# Mutational analysis of a nanobody against a Coprococcus GNAT family acetyltransferase

Target, a GNAT family acetyltransferase from Coprococcus: MVNRVDLLAFEFYKKKPFKGSDTGARYMVTKEEVVSGVAEDGTEEKKTVLACYMWPEPFCFEATADEVKIRGEFPFSEEGLGQAVDYINKHHDEVAHED

Starting nanobody (numbered sequentially, like the target): QVQLVESGGGLVQAGGSLRLSCAASGRFSYFGNMGWYRQAPGKQRELVAAINSDGITAYGDFVKGRFTISRGNAKNTVYLQMNSLSVEDTAVYYCAADRTYYPDPRSLYYPPYHYWGQGTQVTVSS

Predicted complex (target, then binder):
Amino acid sequence: MVNRVDLLAFEFYKKKPFKGSDTGARYMVTKEEVVSGVAEDGTEEKKTVLACYMWPEPFCFEATADEVKIRGEFPFSEEGLGQAVDYINKHHDEVAHED
Amino acid sequence: QVQLVESGGGLVQAGGSLRLSCAASGRFSYFGNMGWYRQAPGKQRELVAAINSDGITAYGDFVKGRFTISRGNAKNTVYLQMNSLSVEDTAVYYCAADRTYYPDPRSLYYPPYHYWGQGTQVTVSS
């Protein structure tokens, strides 16, 4: 189980991702810029989000194939960090035992 | 490997109903979002309905309450109940799934989609 105190203060995520693990599952919480829409002239509209990735041990993020990872997208805020903690705990057993 | 298989399409008279089904099979037991898209000849693929793993739904504006998306108990099956069909609903309907969870399932329209079905034709005659 992961608790909010296991993650860093929200201000950290403005600069760097945070990686951790919880028995059989690994996770990364990071800032991302995503497309939120496309204007009529083709201009991409973007927003900043908090992304939470999970994947099974034993490999690091970069060595794990993208289709193996699951991803949740949350508001870029303290509330979004709370949602990321809930997401990690909700899906832990599925990720740790997916195989 | 993941396979999405659509069923339930066909020919229906205007004002009629159809129920589309899509089942995901293969390696993964979790999809954060599933949805239905459609494409008529000469038009861009457009969102019909999407549903996330918490059961939150979104619909394309043209749906106007006529369609209902739902997920099966196993969360790997998605359904689209289509009522009050009109000729403008004629299109190929595609099932889509993504392992990403979006709190707003309308976001499925813009992220890269990992998995798509082959499509099922819906034809509405006047």
């Amino acid at each position: 189980m992961v608790n909010r105190v296991d993650l860093l203060a929200f201000e950290f995520y403005k600069k760097k991702p945070f990686k951790g693990s919880d028995t059989g599952a690994r996770y990364m919480v990071t800032k991302e810029e995503v497309v939120s829409g496309v204007a009529e002239d083709g201009t991409e509209e973007k927003k900043t989000v908090l992304a939470c990735y999970m994947w099974p041990e034993p490999f690091c993020f970069e060595a794990t194939a993208d289709e193996v990872k699951i991803r949740g997208e949350f508001p870029f805020s303290e509330e979004g960090l709370g949602q990321a903690v809930d997401y990690i705990n909700k899906h832990h057993d599925e990720v740790a035992h997916e195989d | 490997q993941v396979q999405l298989v659509e069923s339930g399409g066909g020919l229906v008279q205007a004002g009629g109903s159809l129920r589309l089904s899509c089942a995901a099979s293969g390696r993964f037991s979790y999809f954060g979002n599933m949805g239905w898209y459609r494409q008529a000849p000469g038009k861009q693929r457009e969102l019909v309905a999407a549903i996330n793993s918490d059961g939150i739904t979104a619909y394309g504006d043209f749906v106007k309450g006529r369609f209902t998306i739902s997920r099966g108990n196993a969360k790997n099956t998605v359904y689209l109940q289509m009522n009050s069909l009109s000729v403008e609903d004629t299109a190929v309907y595609y099932c889509a799934a993504d392992r990403t969870y979006y709190p707003d399932p309308r976001s499925l329209y813009y992220p890269p989609y990992h998995y798509w079905g082959q499509g099922t034709q819906v034809t509405v005659s006047s």

All structures are computed rather than measured, so every binding effect is a prediction.

## Candidate 1

The predicted effect of H to K at position 114 is to leave target engagement comparable to that of the starting design, which remains the parent. Neither side chain at this CDR3 position makes a lasting target contact, so the added charge apparently goes unused.

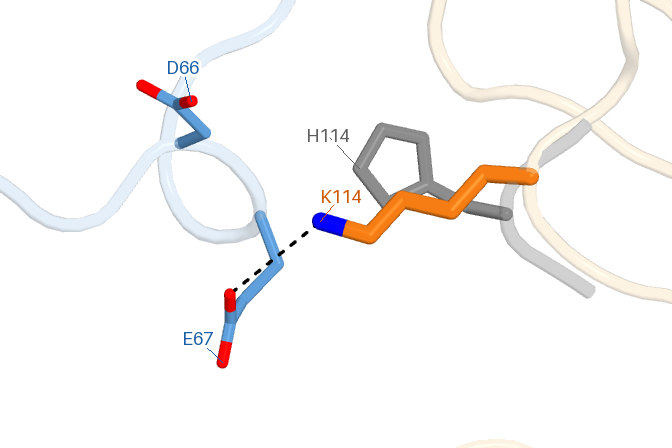
H to K at position 114 with target D66 and E67; close-ups show old side chains gray, new ones orange and target residues blue. Each close-up shows one of several predicted models, with close polar atoms joined by dashes; the text follows the consensus of the predictions, so the two can differ.

## Candidate 2

With Y to V at position 115, the binder is predicted to hold the target more firmly and becomes the parent. The CDR3 tyrosine grazes target E67, whereas valine has no persistent partner. Binder R99 also loses its hydrogen bond to the target E67 backbone. These contacts do not explain the gain.

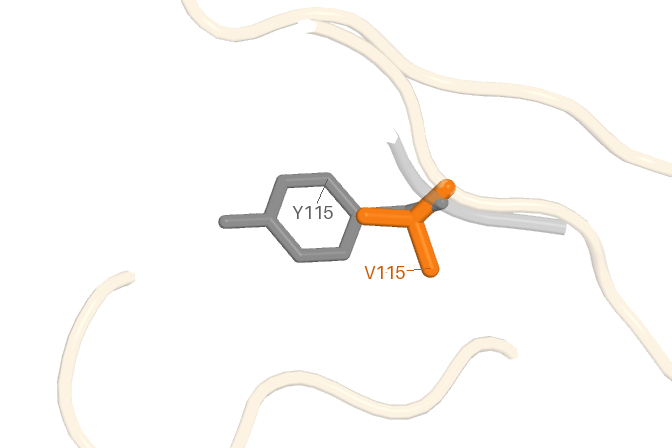
Y to V at position 115, with the old binder superimposed on the new pose.

## Candidate 3

Carrying R to E at position 106 and Y to L at position 109, the modeled complex appears less stable than the parent, which is retained. Neither original CDR3 residue contacts the target consistently, and the candidate cannot be placed reliably. Charge reversal may be unfavorable against this acidic site, but the pair does not isolate it.

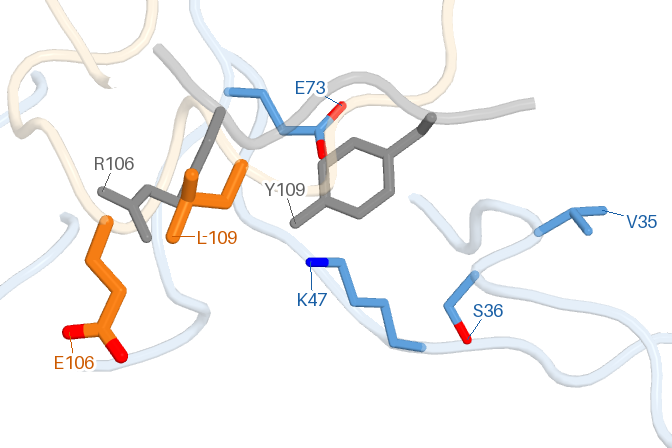
Mutations to E106 and L109, overlaid on the parent's pose with target V35, S36, K47 and E73.

## Candidate 4

Carrying Y to R at position 30, T to N at position 100 and Y to K at position 109, the binder is predicted to bind worse than the parent and is set aside. In CDR1, R30 preserves packing against target I70 and adds a salt bridge to target E94. In CDR3, N100 keeps the hydrogen bond to target R71 but loses threonine's packing against target E73, which now pairs with binder K109. The pose shifts, and binder F28 leaves target E67. The new charge pairs evidently do not compensate for the other changes.

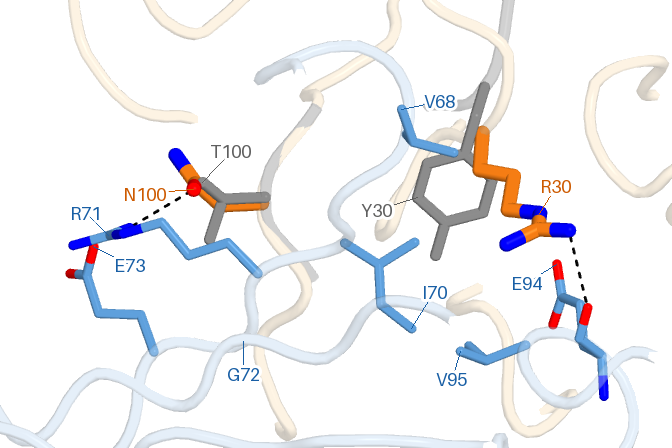
Mutations to R30 and N100, with target residues including I70, R71, E73 and E94.

## Candidate 5

Following Y to H at position 30 and Y to A at position 101, predicted binding is far weaker, and the parent stands. In the parent, Y30 rests on target I70, while Y101 in CDR3 pairs its backbone with target strand residues R71 and E73 and lies against F74 and Y87. The candidate has no dependable pose. Removing the Y101 ring is a plausible cause, although both mutations may contribute.

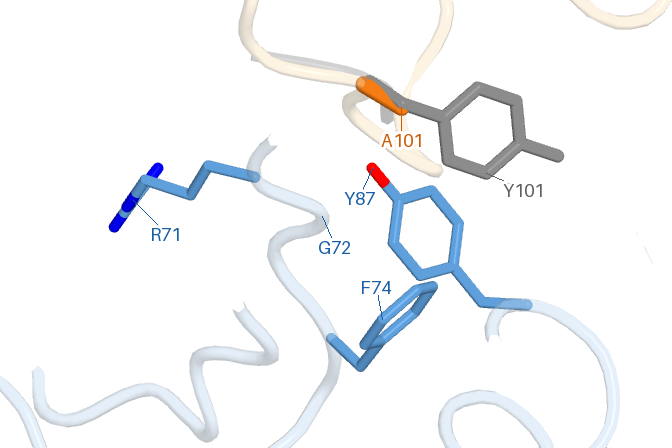
Y to A at position 101, with target R71, G72, F74 and Y87.

## Candidate 6

If R to E at position 106 is applied alone, binding is expected to go down, so the mutation is dropped. R106 has no regular partner, and the candidate's placement is uncertain. This mutation could account for the loss in candidate 3, perhaps through longer-range repulsion from the acidic surface.

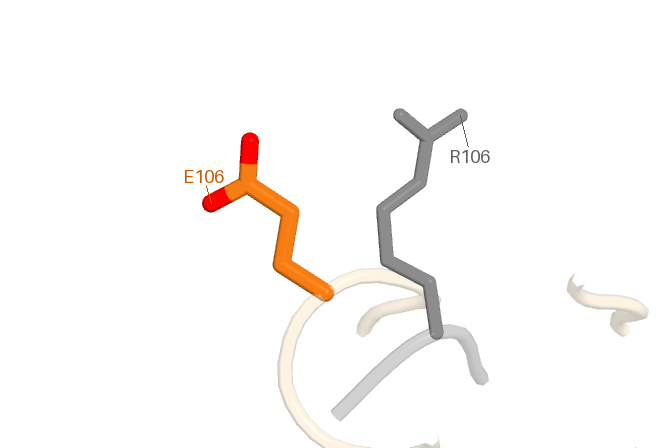
R to E at position 106, with no target residue near enough to draw.

## Candidate 7

The predicted effect of N to A at position 33 is improved target engagement, and this candidate becomes the parent. Neither CDR1 residue contacts the target steadily, but binder S107 gains a hydrogen bond to target K47. The smaller side chain may act indirectly, by changing how the loops settle.

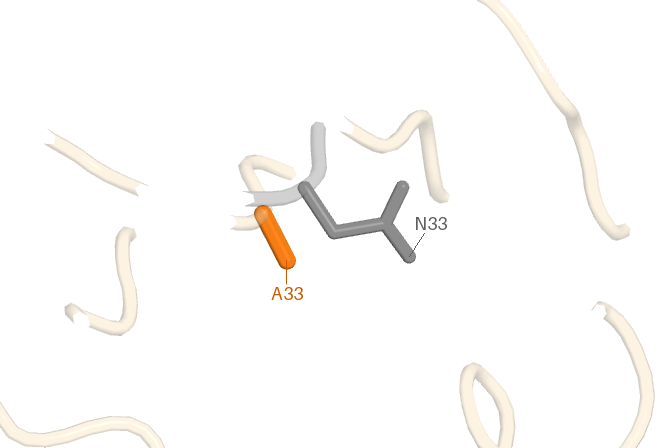
N to A at position 33, with no target residue near enough to draw.

## Candidate 8

With Y to R at position 101 and Y to W at position 110, the modeled binder holds the target less firmly, and neither mutation is kept. R101 retains tyrosine's backbone pairing and its packing against target F74 and Y87. W110, also in CDR3, still covers target V35 through V38. However, the binder shifts, separating its Y30, D54 and T100 from their earlier interactions with target I70, K90 and R71, respectively. The cost may therefore arise away from the mutated positions.

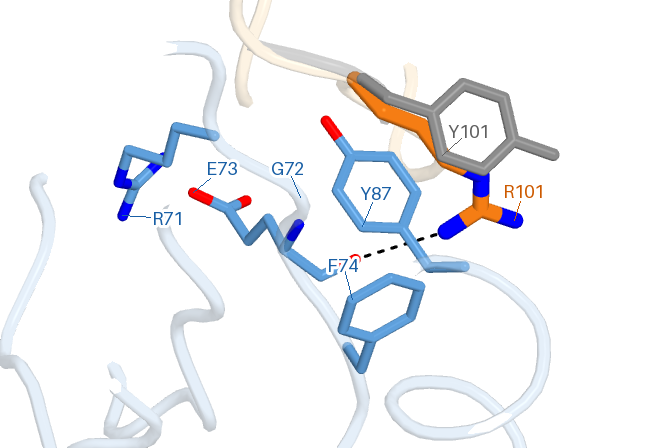
Y to R at position 101, with target R71 through F74 and Y87.

## Candidate 9

Carrying R to E at position 99, the computed complex appears far less stable than the parent, which is retained. R99 in CDR3 hydrogen-bonds to the backbone of target D66, whereas the candidate finds no reliable pose. A carboxylate cannot donate such a bond and is probably repelled by nearby target acids.

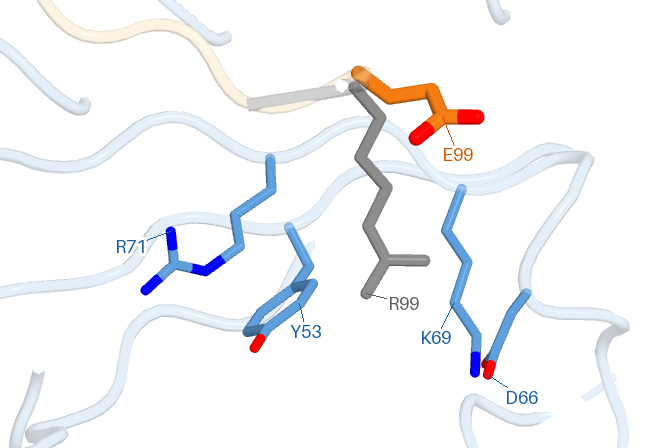
R to E at position 99, overlaid on the parent's pose with target Y53, D66, K69 and R71.

## Candidate 10

Carrying D to Y at position 54, the binder is predicted to bind far worse than the parent and is discarded. The salt bridge from CDR2 to target K90 gives way to simple packing, and binder Y110 loses target V35 and S36. A neutral ring seems a poor substitute for a negative charge beside this helix lysine.

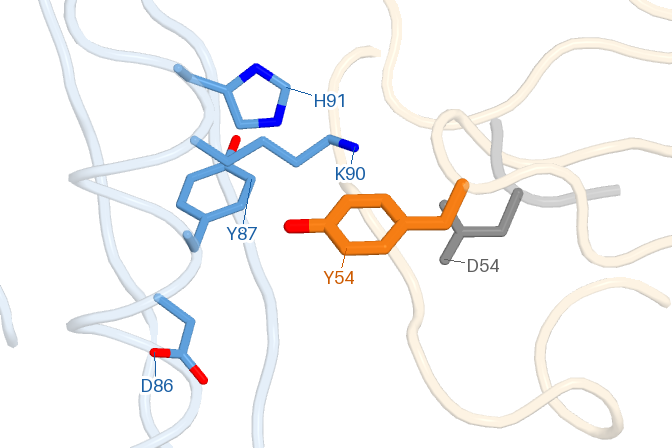
D to Y at position 54, with target D86, Y87, K90 and H91.

## Candidate 11

Following R to N at position 99, P to R at position 103 and Y to W at position 110, computed binding is far weaker, and the parent stays. The original residues contact the target's D66 backbone, F74 and V35 through V38, respectively. No trustworthy pose shows what replaces these interactions. Losing R99 is a reasonable suspect given candidate 9, but its share is unresolved.

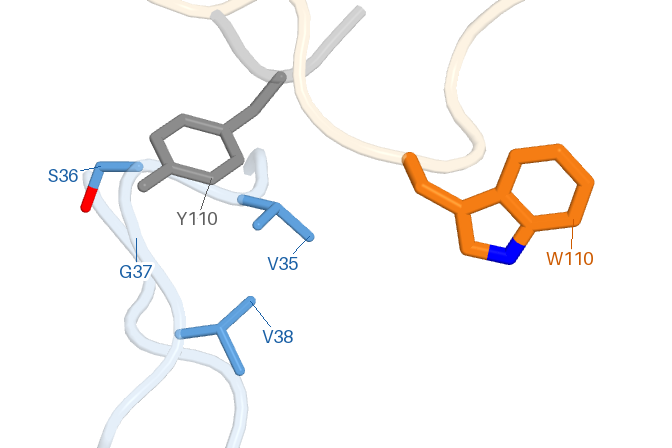
Y to W at position 110, overlaid on the parent's pose with target V35 through V38.

## Candidate 12

If Y to V at position 30 is applied, binding is expected to stay about flat, leaving the parent in place. Y30 lies against target I70 and H91 and hydrogen-bonds to the latter, while valine only brushes target E94. The tyrosine's contacts thus seem to contribute little net binding.

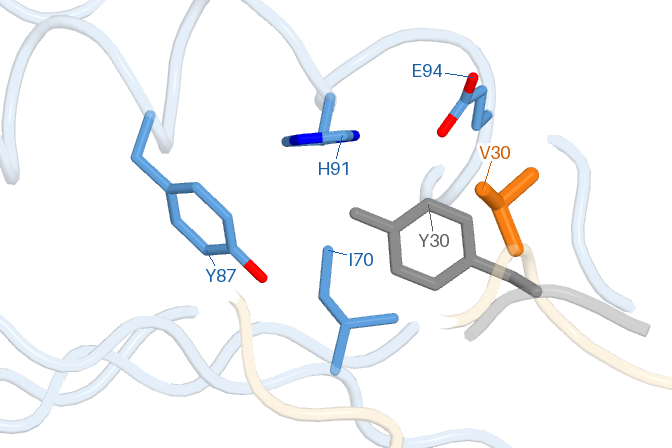
Y to V at position 30, with target I70, Y87, H91 and E94.

## Candidate 13

The predicted effect of Y to H at position 30 with R to E at position 106 is reduced target engagement, and the pair is dropped. H30 keeps target I70 and exchanges H91 for E94. Position 106 has no steady partner in either form, but binder S107 loses target K47 and binder Y110 loses target V35. Together with candidate 6, this suggests that E106 unsettles its stretch of CDR3, though H30 may contribute.

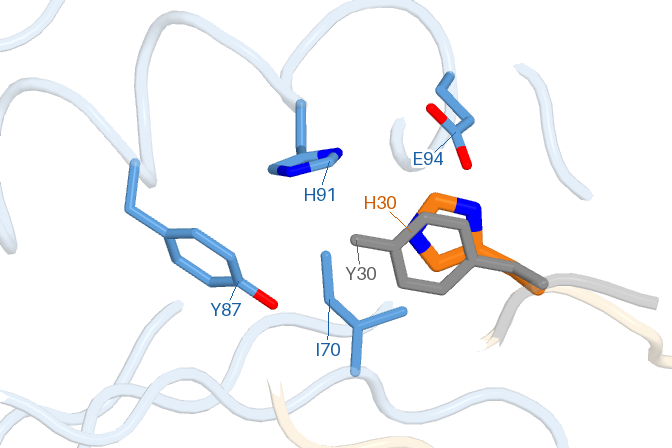
Y to H at position 30, with target I70, Y87, H91 and E94.

## Candidate 14

With P to R at position 112, H to R at position 114 and V to Y at position 115, the binder is predicted to hold the target far more firmly and becomes the parent. None of the replaced CDR3 residues has a lasting contact. Now R114 packs against target E67, while R112 and the restored Y115 graze target E44 and E67, respectively.

Binder R99 gains a hydrogen bond to the target V68 backbone, packing against I70 and backbone pairing with R71, although binder T100 and P103 lose contacts. Added positive charge and a better-seated R99 may explain the gain, but no single mutation can be credited.

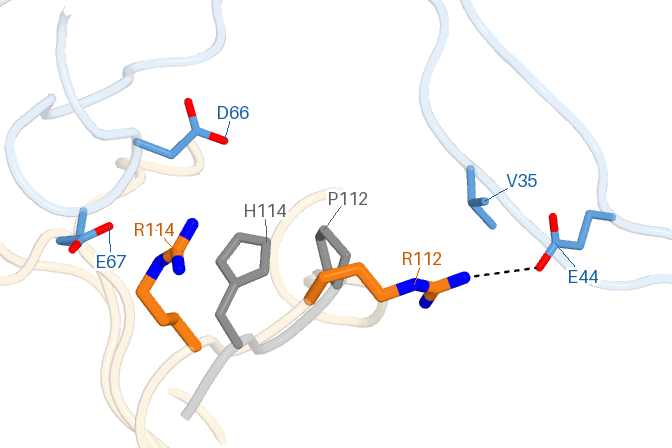
Mutations to R112 and R114, with target V35, E44, D66 and E67.

## Candidate 15

Carrying S to G at position 29, Y to K at position 101 and Y to H at position 102, the modeled complex appears far less stable than the parent, which stands. Originally, S29 in CDR1 skims target E98, Y101 engages the target strand and Y87, and Y102 rests on target E73. The candidate cannot be positioned with confidence. Replacing Y101 again accompanies a loss, again alongside other mutations.

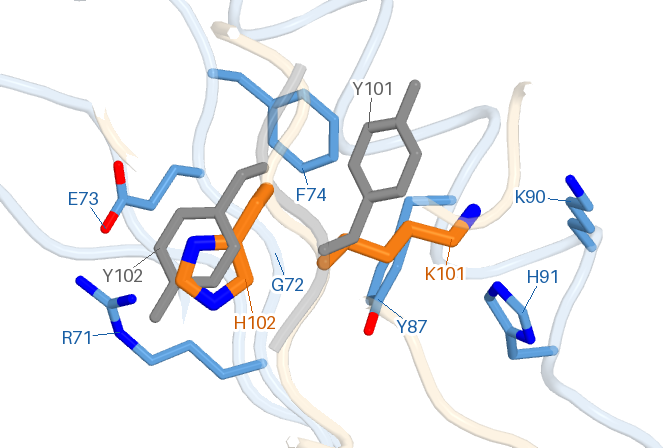
Mutations to K101 and H102, overlaid on the parent's pose with target residues including R71, E73, F74 and Y87.

## Candidate 16

Carrying D to W at position 54 and R to Y at position 114, the binder is predicted to bind far worse than the parent and is set aside. W54 packs against target D86, Y87 and K90 and hydrogen-bonds to H91, but forfeits the salt bridge. Y114 loses arginine's contact with target E67, the pose moves, and binder R99 changes partners. As in candidate 10, aromatic packing seems unable to replace the charge pair, although position 114 may share responsibility.

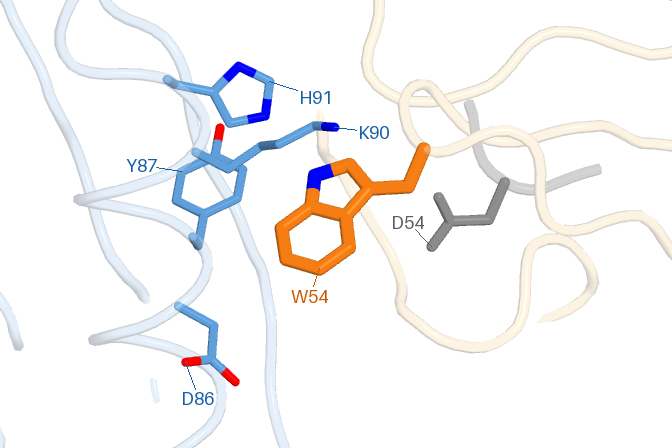
D to W at position 54, with target D86, Y87, K90 and H91.

## Candidate 17

Following Y to L at position 109 and P to A at position 111, predicted binding is stronger, and both mutations are carried forward. Neither CDR3 position contacts the target consistently before or after, and binder Y110 loses target V38. The contacts leave the gain unexplained; altered loop flexibility is one possibility.

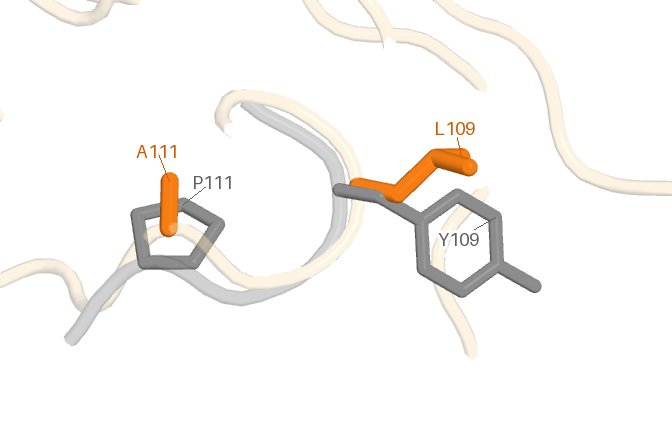
Mutations to L109 and A111, with no target residue near enough to draw.

## Candidate 18

If R to I at position 99 is applied, binding is expected to fall sharply, so the parent is kept. Isoleucine packs against target K69 and I70 but lacks arginine's salt bridge to E98 and hydrogen bonds to the E67, V68 and R71 backbones. Binder F28 also loses target V68 and E98. A new salt bridge from binder R114 to target D66 does not make up the loss, suggesting that position 99 needs arginine's reach and polarity.

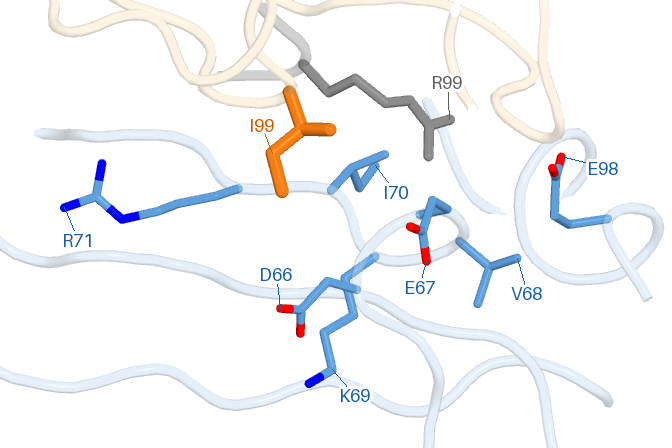
R to I at position 99, with target D66 through R71 and E98.

## Final design and target preferences

Candidate 17 is the best design overall, with far better predicted binding than the start and a confidently modeled interface. It carries A33, L109, A111, R112 and R114, with position 115 returned to tyrosine.

Final sequence: QVQLVESGGGLVQAGGSLRLSCAASGRFSYFGAMGWYRQAPGKQRELVAAINSDGITAYGDFVKGRFTISRGNAKNTVYLQMNSLSVEDTAVYYCAADRTYYPDPRSLLYARYRYWGQGTQVTVSS

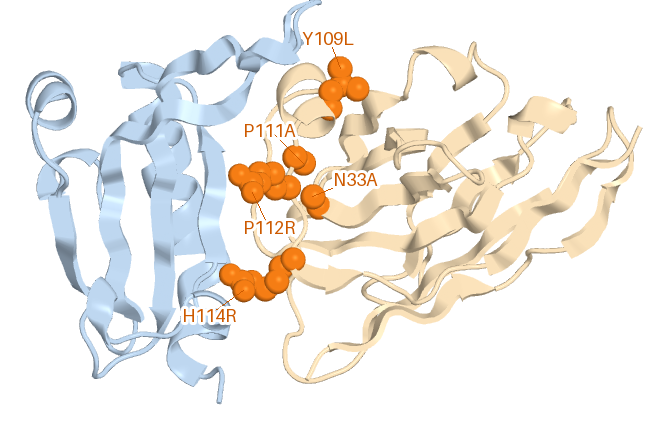
The final complex, with the target pale blue, the binder pale orange and side chains differing from the start as orange spheres.

The predictions most clearly favor arginine at binder position 99, reaching target backbone groups and E98, and aspartate at 54, opposite target K90. They also favor tyrosine at 101, paired with the target strand and lying against F74 and Y87, although that evidence comes from combined mutations. Binder F28 and Y110 add aromatic packing around target V68 and V35 through G37, respectively, while position 30 tolerates valine.

Away from direct contacts, the models prefer alanine at binder position 33 and the combination of L109 and A111. Near the target's acidic residues, they favor binder R112 and R114 together with Y115. They disfavor glutamate at 99 or 106, isoleucine at 99 and aromatic replacements at 54, even where those replacements add packing.